Client: The target is endoribonuclease YbeY from Saganbacteria, or possibly one domain of it: MGMMKIFLNNKGQKNSQEEKIAGEEIKKEILKVLKTHKTEGELSITFGDGELLRKINKKYRKKNKTTDVLSFNLGDEKKIMGDIYISIPAAKKQAKEYNVSLKDELLRLAEHGTLHVLGYTHKEMGL

The starting binder is this nanobody: QVQLQESGGGLVQAGGSLRLSCAASGNIYIVIALGWYRQAPGKEREFVAAIFPLDTTLYADSVKGRFTISRDNAKNTVYLQMNSLKPEDTAVYYCASENGTYWGQGTQVTVSS

This is the structural model for those sequences.
């Protein structure tokens, strides 16, 4: 396994103890995904409110709608330099709709964003 | 269509500093993350630094603590401040958008011993 660094950030959200525990568990699970793909590099994951994602979409003249996850990669498939933004409010709504825990939905979104950084399409990700 | 134009390269002595600029023009509203890459003669191109939305930054280990990436949105320009330069930093430096969609032509940085 190559060198892999994952950084967790919270923006626009209070850090409850439950959310801090979920973040560390998500980091561990994302490392497993990256190990399976033999990926090196760095990945930043930011948990924020829907306003964060709306600001990004508005700033770049995308439609002003809140999404659940956005991801970017300035590395390559073997050595990623990625950035992922996850909406906590969208995750809470979706967790309720899917009858799963917030932790499980945040993990699903983080895995989705990670696969997107690795270059997978929505079809390959089952979306 | 976006055009990326690097500038600021040149010859500098080891230990010196340079600031590279990457000016974006055209339909810049479709570019939200930019990175710096470099390629030395006979070597593969390598990642140097990235700046993402809301100014999250990432750096290659070889340049951490010496290089700083920043953005001036009023000028649609991303900068790479390079301090404590070493001969191994000699390369053509390119800026590029995410997924390699748009690339600049490169600017030469040469660090003499």

Where does it sit?

Consultant: Across target helix residues, including I56 and Y60, and a region of strands and loops bearing F72, L74, M81 and Y85. The binder's CDR1 meets Y60, CDR2 covers much of the hydrophobic surface, and CDR3 hydrogen-bonds to the target's backbone. Numbering runs sequentially along each chain, without an antibody scheme. All structures and outcomes here are computed, not measured.

Client: Is the binder's E98→D mutant worth pursuing?

Consultant: No, it is predicted to bind worse. E98 in CDR3 only grazes the target's F72, N73 and L74. Aspartate keeps the charge with less reach, but the mutant has no reliable pose, so the cause is uncertain.

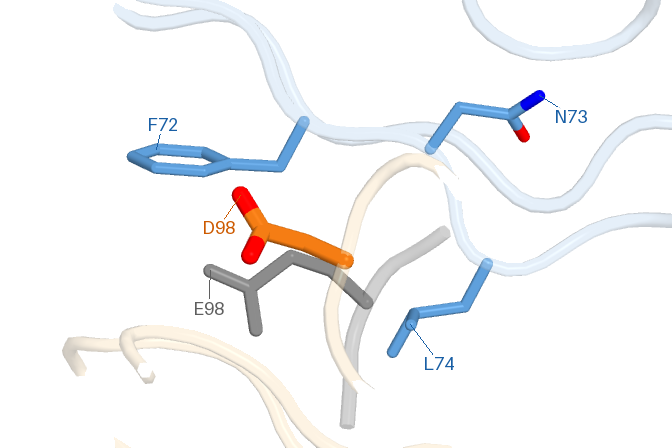
E98→D near target F72, N73 and L74, with the old side chain gray, the new one orange and target residues blue. Each close-up shows one of several predicted models, with close polar atoms joined by dashes; the discussion ignores those that don't recur across predictions.

Client: What's the binding verdict on V31→I + E98→V?

Consultant: Unfavorable: much weaker predicted binding. V31 in CDR1 brushes the target's Y60, and E98 is similarly peripheral. Both become more hydrophobic, but the mutant cannot be placed with confidence, and those faint contacts don't explain the loss.

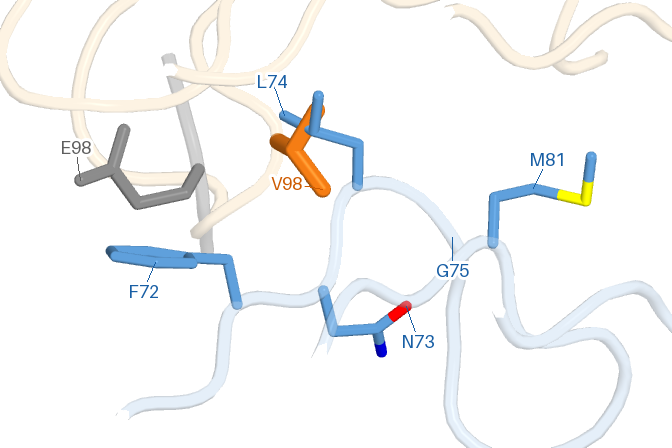
E98→V overlaid on the earlier pose, near target F72, N73 and L74.

Client: So if I introduce Y29→Q + L54→Y + T56→W + L58→S, does binding go down?

Consultant: Yes, predicted binding drops. Y29 in CDR1 rests against target R61. In CDR2, L54 meets target L52, T56 meets target D83, and L58 meets target E42 and M81. Two larger and two smaller side chains may spoil that fit, though the new arrangement is unresolved.

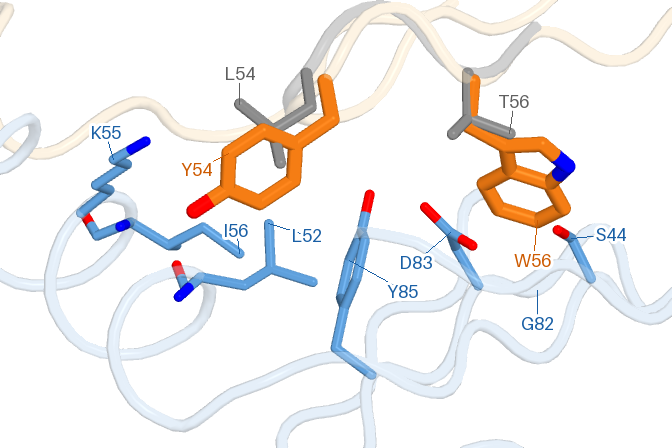
T56→W + L54→Y overlaid on the earlier pose, near target L52, D83 and Y85.

Client: Assess whether I32→L + E98→T damages binding.

Consultant: It does; predicted binding suffers badly. I32 in CDR1 lies against the target's Y60 and F72. Leucine moves its branch point, while threonine removes length and charge at 98. No dependable pose emerges to separate their effects.

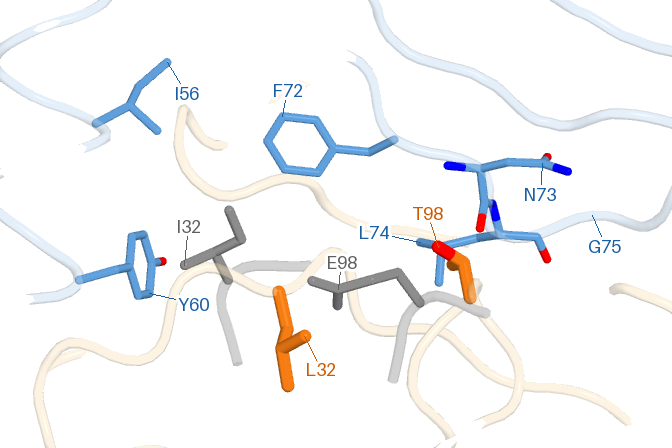
I32→L + E98→T overlaid on the earlier pose, near target Y60, F72 and N73.

Client: Is I28→T + I32→L worth pursuing?

Consultant: Not for binding; the prediction is about unchanged. CDR1 position 28 makes no lasting contact either way. L32 keeps target Y60 and F72 and adds R61, while a framework salt bridge to target K5 and a hydrogen bond to target Y60 disappear. Leucine seems tolerable, which casts suspicion on E98→T in the previous mutant.

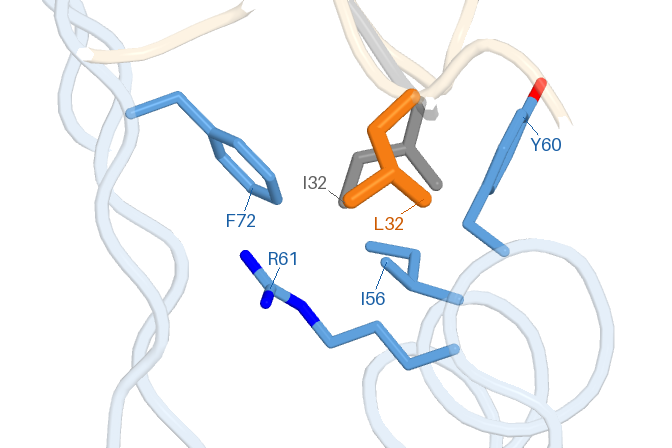
I32→L beside target Y60, R61 and F72.

Client: What's the verdict on I32→V + Y59→F?

Consultant: Indifferent: no real change in modelled binding. The smaller valine still reaches target Y60 and F72. Position 59 in CDR2 only skims target E42, with or without its hydroxyl. The starting design remains the running best.

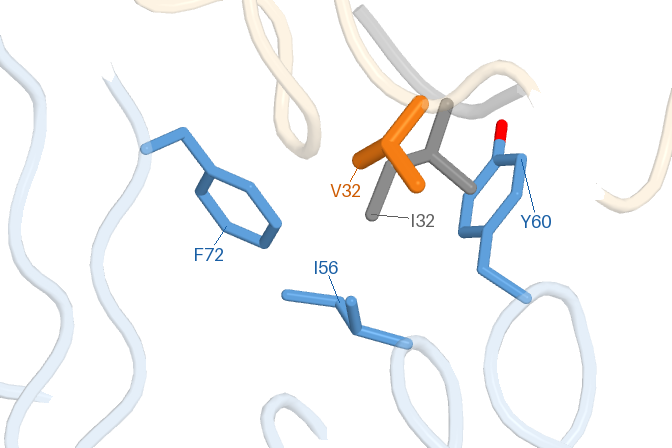
I32→V beside target I56, Y60 and F72.

Client: If I introduce N99→G + G100→L, does binding go down?

Consultant: No, it is predicted to go up. CDR3 position 99 keeps its hydrogen bond with target N73, which joins two backbones and needs no side chain. G100 has no stable contact, whereas L100 lies across target L74, G75 and D76. That added packing probably explains the gain, despite framework R71 losing its hydrogen bond to target Y60, but neither change is tested alone. Both enter the running best.

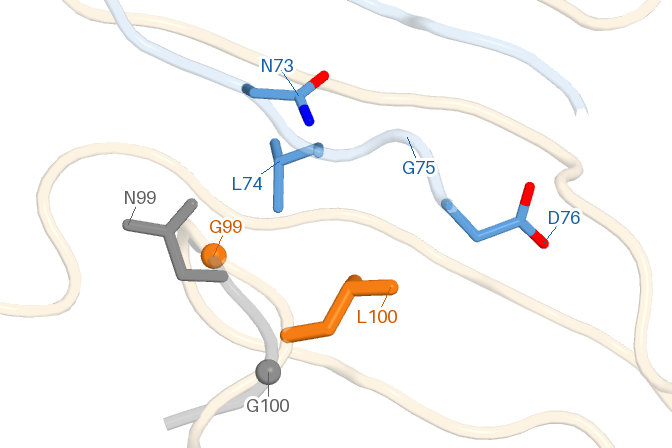
N99→G + G100→L along target N73, L74, G75 and D76.

Client: Assess whether P53→K + G99→F damages binding.

Consultant: It does, severely, in the prediction. P53 in CDR2 nestles among target I56, F72 and Y85, its backbone hydrogen-bonding to that tyrosine. A charged, flexible lysine plausibly suits this hydrophobic patch poorly, and F99 could crowd the backbone pairing with target N73. Without a trustworthy pose, both remain guesses.

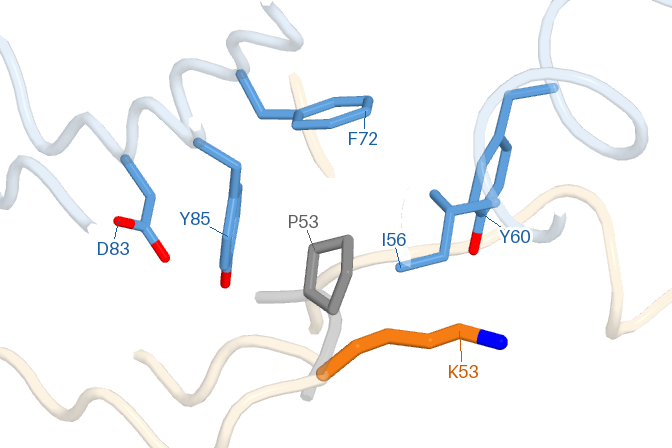
P53→K among target I56, F72 and Y85.

Client: Is Y29→N + F52→Y + T56→N + S97→T worth pursuing?

Consultant: No, it is expected to bind worse. N29 contacts target R61, and CDR3 position 97 still just grazes target L74. In CDR2, Y52 adds a hydrogen bond to the target's M81 backbone but loses G82, N56 trades packing for a hydrogen bond with target D83, and L58 leaves target E42. The new bonds may not repay the cost of stripping water from polar groups.

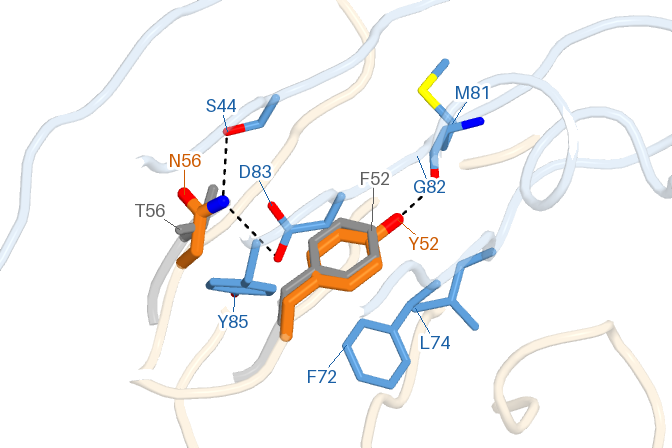
F52→Y + T56→N near target F72, L74, M81 and D83.

Client: What's the binding verdict on L58→K?

Consultant: Favorable: stronger predicted binding. Lysine's hydrocarbon stem preserves leucine's contacts with target E42 and M81, and it adds a hydrogen bond to target S44. A positive tip probably also suits the acidic neighborhood. Framework E44 loses a salt bridge to target K78, and L100 leaves target D76, yet this single change comes out ahead and joins the running best.

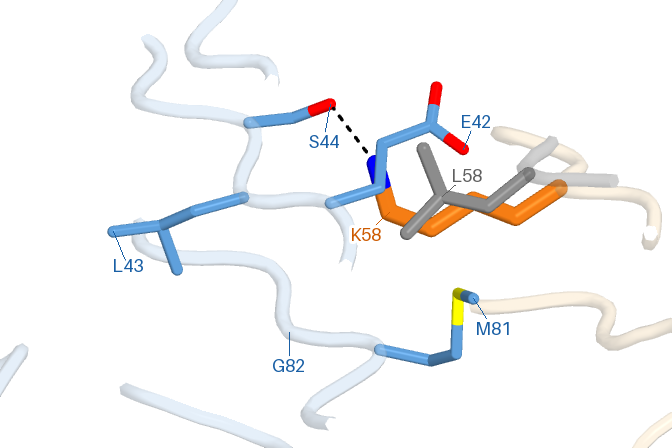
L58→K beside target E42, S44 and M81.

Client: So with T56→I + Y59→E + E98→I + L100→I, does binding go down?

Consultant: Yes, computed binding drops sharply. In the running best, E98 now hydrogen-bonds to target Y60 and the target's N73 backbone, which an isoleucine side chain cannot do. E59 might also repel target E42, and the other isoleucines could disturb packing against target D83 and L74. The pose is too uncertain to tell.

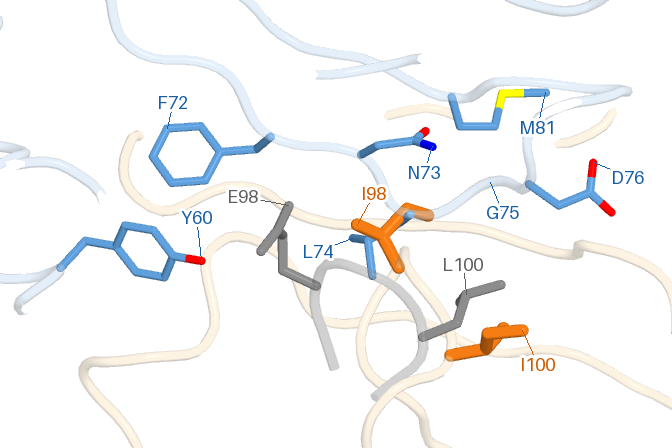
E98→I + L100→I overlaid on the earlier pose, near target Y60, N73 and L74.

Client: Assess whether P53→Y + L54→W + S97→L + G99→S damages binding.

Consultant: It does; modelled binding suffers greatly. P53 and L54 together cover target L52, I56, F72 and Y85, while S97 and G99 sit by target L74 and N73. Every replacement is larger, so crowding is plausible, although no convincing pose confirms it.

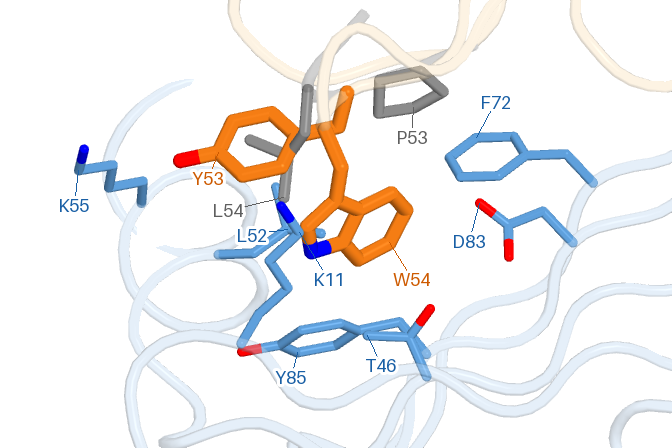
L54→W + P53→Y near target L52, F72 and Y85.

Client: Is I30→T + P53→L + L54→R + K58→R worth pursuing?

Consultant: No, it is predicted to bind far worse. The binder shifts, and L53 touches target L52 and I56 but gives up proline's contacts with F72 and Y85. R54 approaches target K55, a like charge. R58 forms a salt bridge with target E42 but loses the S44 hydrogen bond, while position 30 stays marginal. Lost aromatic contacts and repulsion are likely contributors.

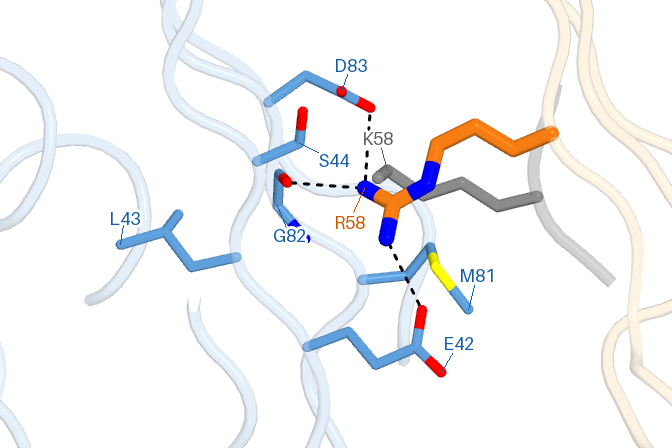
K58→R beside target E42, S44 and M81.

Client: What's the verdict on I51→F + F52→L + K58→Y + Y59→S?

Consultant: Unfavorable: far weaker computed binding. Within CDR2, I51 and Y59 hardly reach the target, but F52 spans target F72, L74, G82 and D83, and K58 bonds to target S44. Losing that ring and that amine could be costly, though the new contacts cannot be reliably assigned.

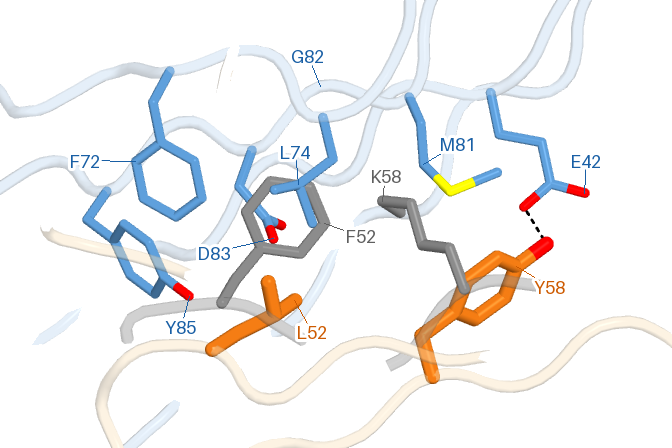
F52→L + K58→Y near target E42, F72, L74 and M81.

Client: If I introduce G35→I alone, does binding go down?

Consultant: Yes, it falls steeply in the prediction. G35, at the end of CDR1, scarcely meets target L74. Isoleucine presses against it, but binder A50 loses target L74, F52 exchanges target F72 for M81, and T56 loses target D83. Glycine apparently leaves room that lets its neighbors pack.

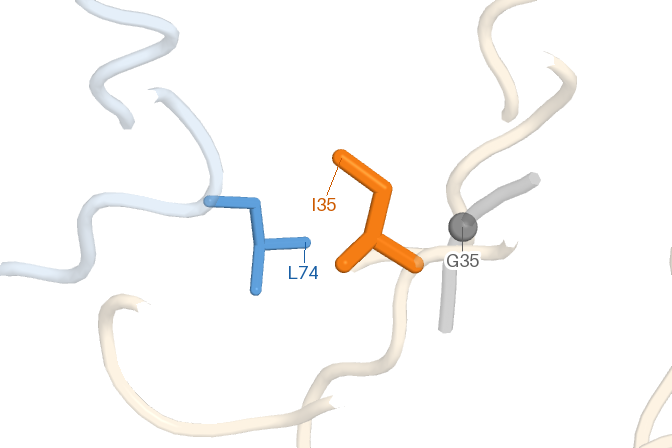
G35→I beside target L74.

Client: Assess whether I32→F + I51→V damages binding.

Consultant: It doesn't; predicted binding is stable. F32 retains target Y60 and F72 and exchanges K59 for I56. Position 51 stays on the fringe, and L100 regains target D76. Position 32 seems to accept hydrophobic side chains of several sizes, but neither change is kept.

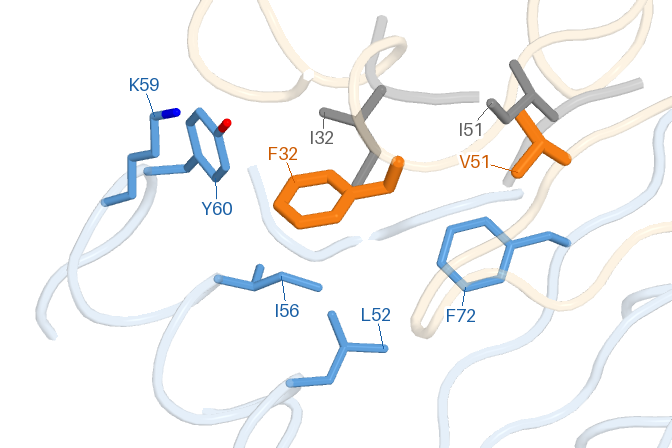
I32→F + I51→V with target I56, Y60 and F72.

Client: Is I30→G + V31→I + L34→M + E98→D worth pursuing?

Consultant: Not for binding; it is modelled as essentially unchanged. The three CDR1 positions make little or no contact before or after. D98 keeps target F72 and the N73 backbone bond but loses target Y60, which framework R71 now hydrogen-bonds instead. Since E98→D alone weakens predicted binding in the starting design, its cost appears to depend on context. The running best stands.

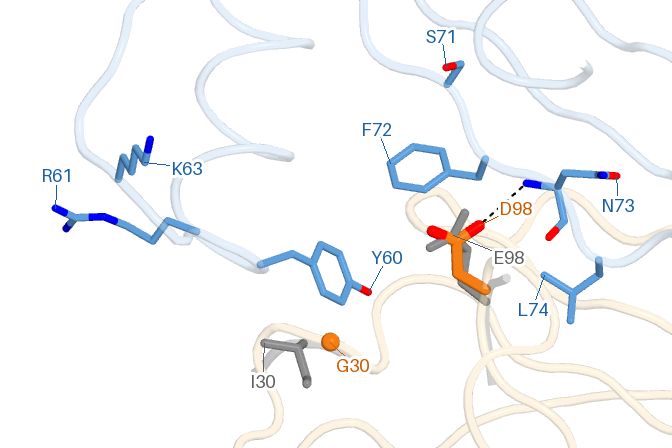
E98→D + I30→G near target Y60, F72 and N73.

Client: What's the verdict on G35→L + Y59→Q + E98→D + G99→L?

Consultant: Unfavorable: much weaker expected binding, with no settled pose. Leucines replace glycines next to target L74 and N73, position 98 shortens, and the peripheral Y59 loses its ring. Crowding at 35 would echo G35→I, but the other changes may contribute.

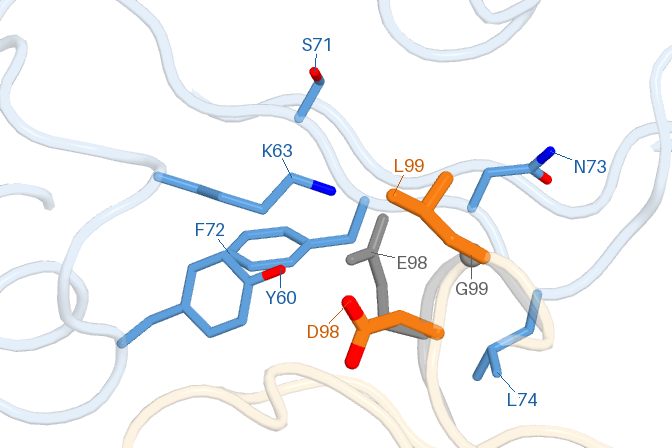
E98→D + G99→L overlaid on the earlier pose, near target Y60, N73 and L74.

Client: So if I introduce I30→G + A33→P + A96→V + G99→N, does binding go down?

Consultant: No, predicted binding goes up. Where A33 only brushes target L74, P33 in CDR1 fits against Y60, F72 and L74. G30 turns a glancing contact with target Y60 into a hydrogen bond between backbones. In CDR3, V96 stays marginal and N99 keeps the backbone bond to target N73. Binder F52 and P53 gain target M81 and Y60 respectively, while L54, T56 and E98 shed some packing.

Proline may shape the loop while glycine lets it turn, since G30 forms no such bond in the earlier mutant with A33. No change is isolated, however, and all four are carried forward.

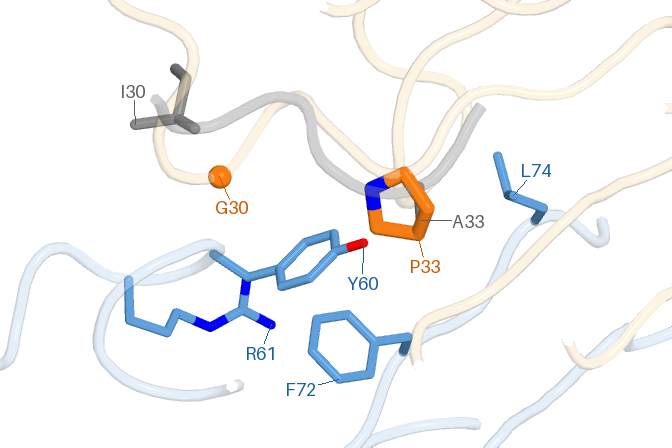
A33→P + I30→G beside target Y60, R61, F72 and L74.

Client: Which design is best overall?

Consultant: That one, with a confidently modelled interface and far better predicted binding than the start: QVQLQESGGGLVQAGGSLRLSCAASGNIYGVIPLGWYRQAPGKEREFVAAIFPLDTTKYADSVKGRFTISRDNAKNTVYLQMNSLKPEDTAVYYCVSENLTYWGQGTQVTVSS

It carries I30→G + A33→P + L58→K + A96→V + G100→L, with position 99 back at its original asparagine.

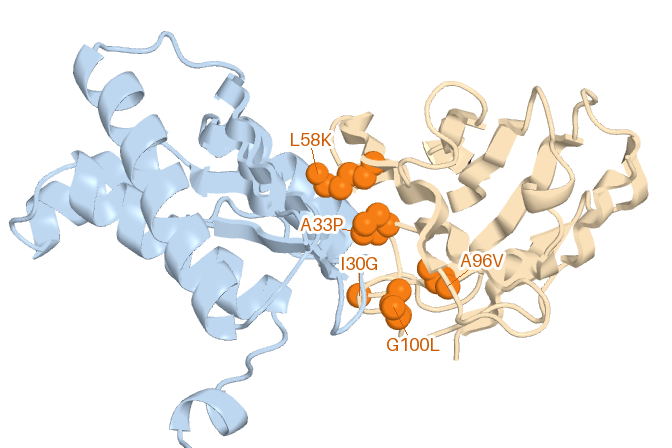
The whole final complex, target pale blue and binder pale orange, with side chains that differ from the start as orange spheres.

Client: What does this target want from a binder?

Consultant: The predictions favor close hydrophobic cover of the target's Y60, F72, L74 and Y85, supplied by compact prolines at binder positions 33 and 53 and phenylalanine at 52. Leucine at 100 extends that cover along the target's L74 to D76 loop. Around it, they favor backbone hydrogen bonds from binder positions 30 and 99, and lysine at 58 reaching target S44, the only gain traced to a single change. Glutamate is the safest choice at 98, where it ends in a salt bridge with target R61, while position 32 tolerates varied hydrophobic residues.

They disfavor bulk at binder position 35. On the weaker evidence of combined changes, they also disfavor replacing F52 or P53, putting large aromatic or positive residues at 54, and removing the acid at 98. An added contact appears to help only when the surrounding fit largely survives.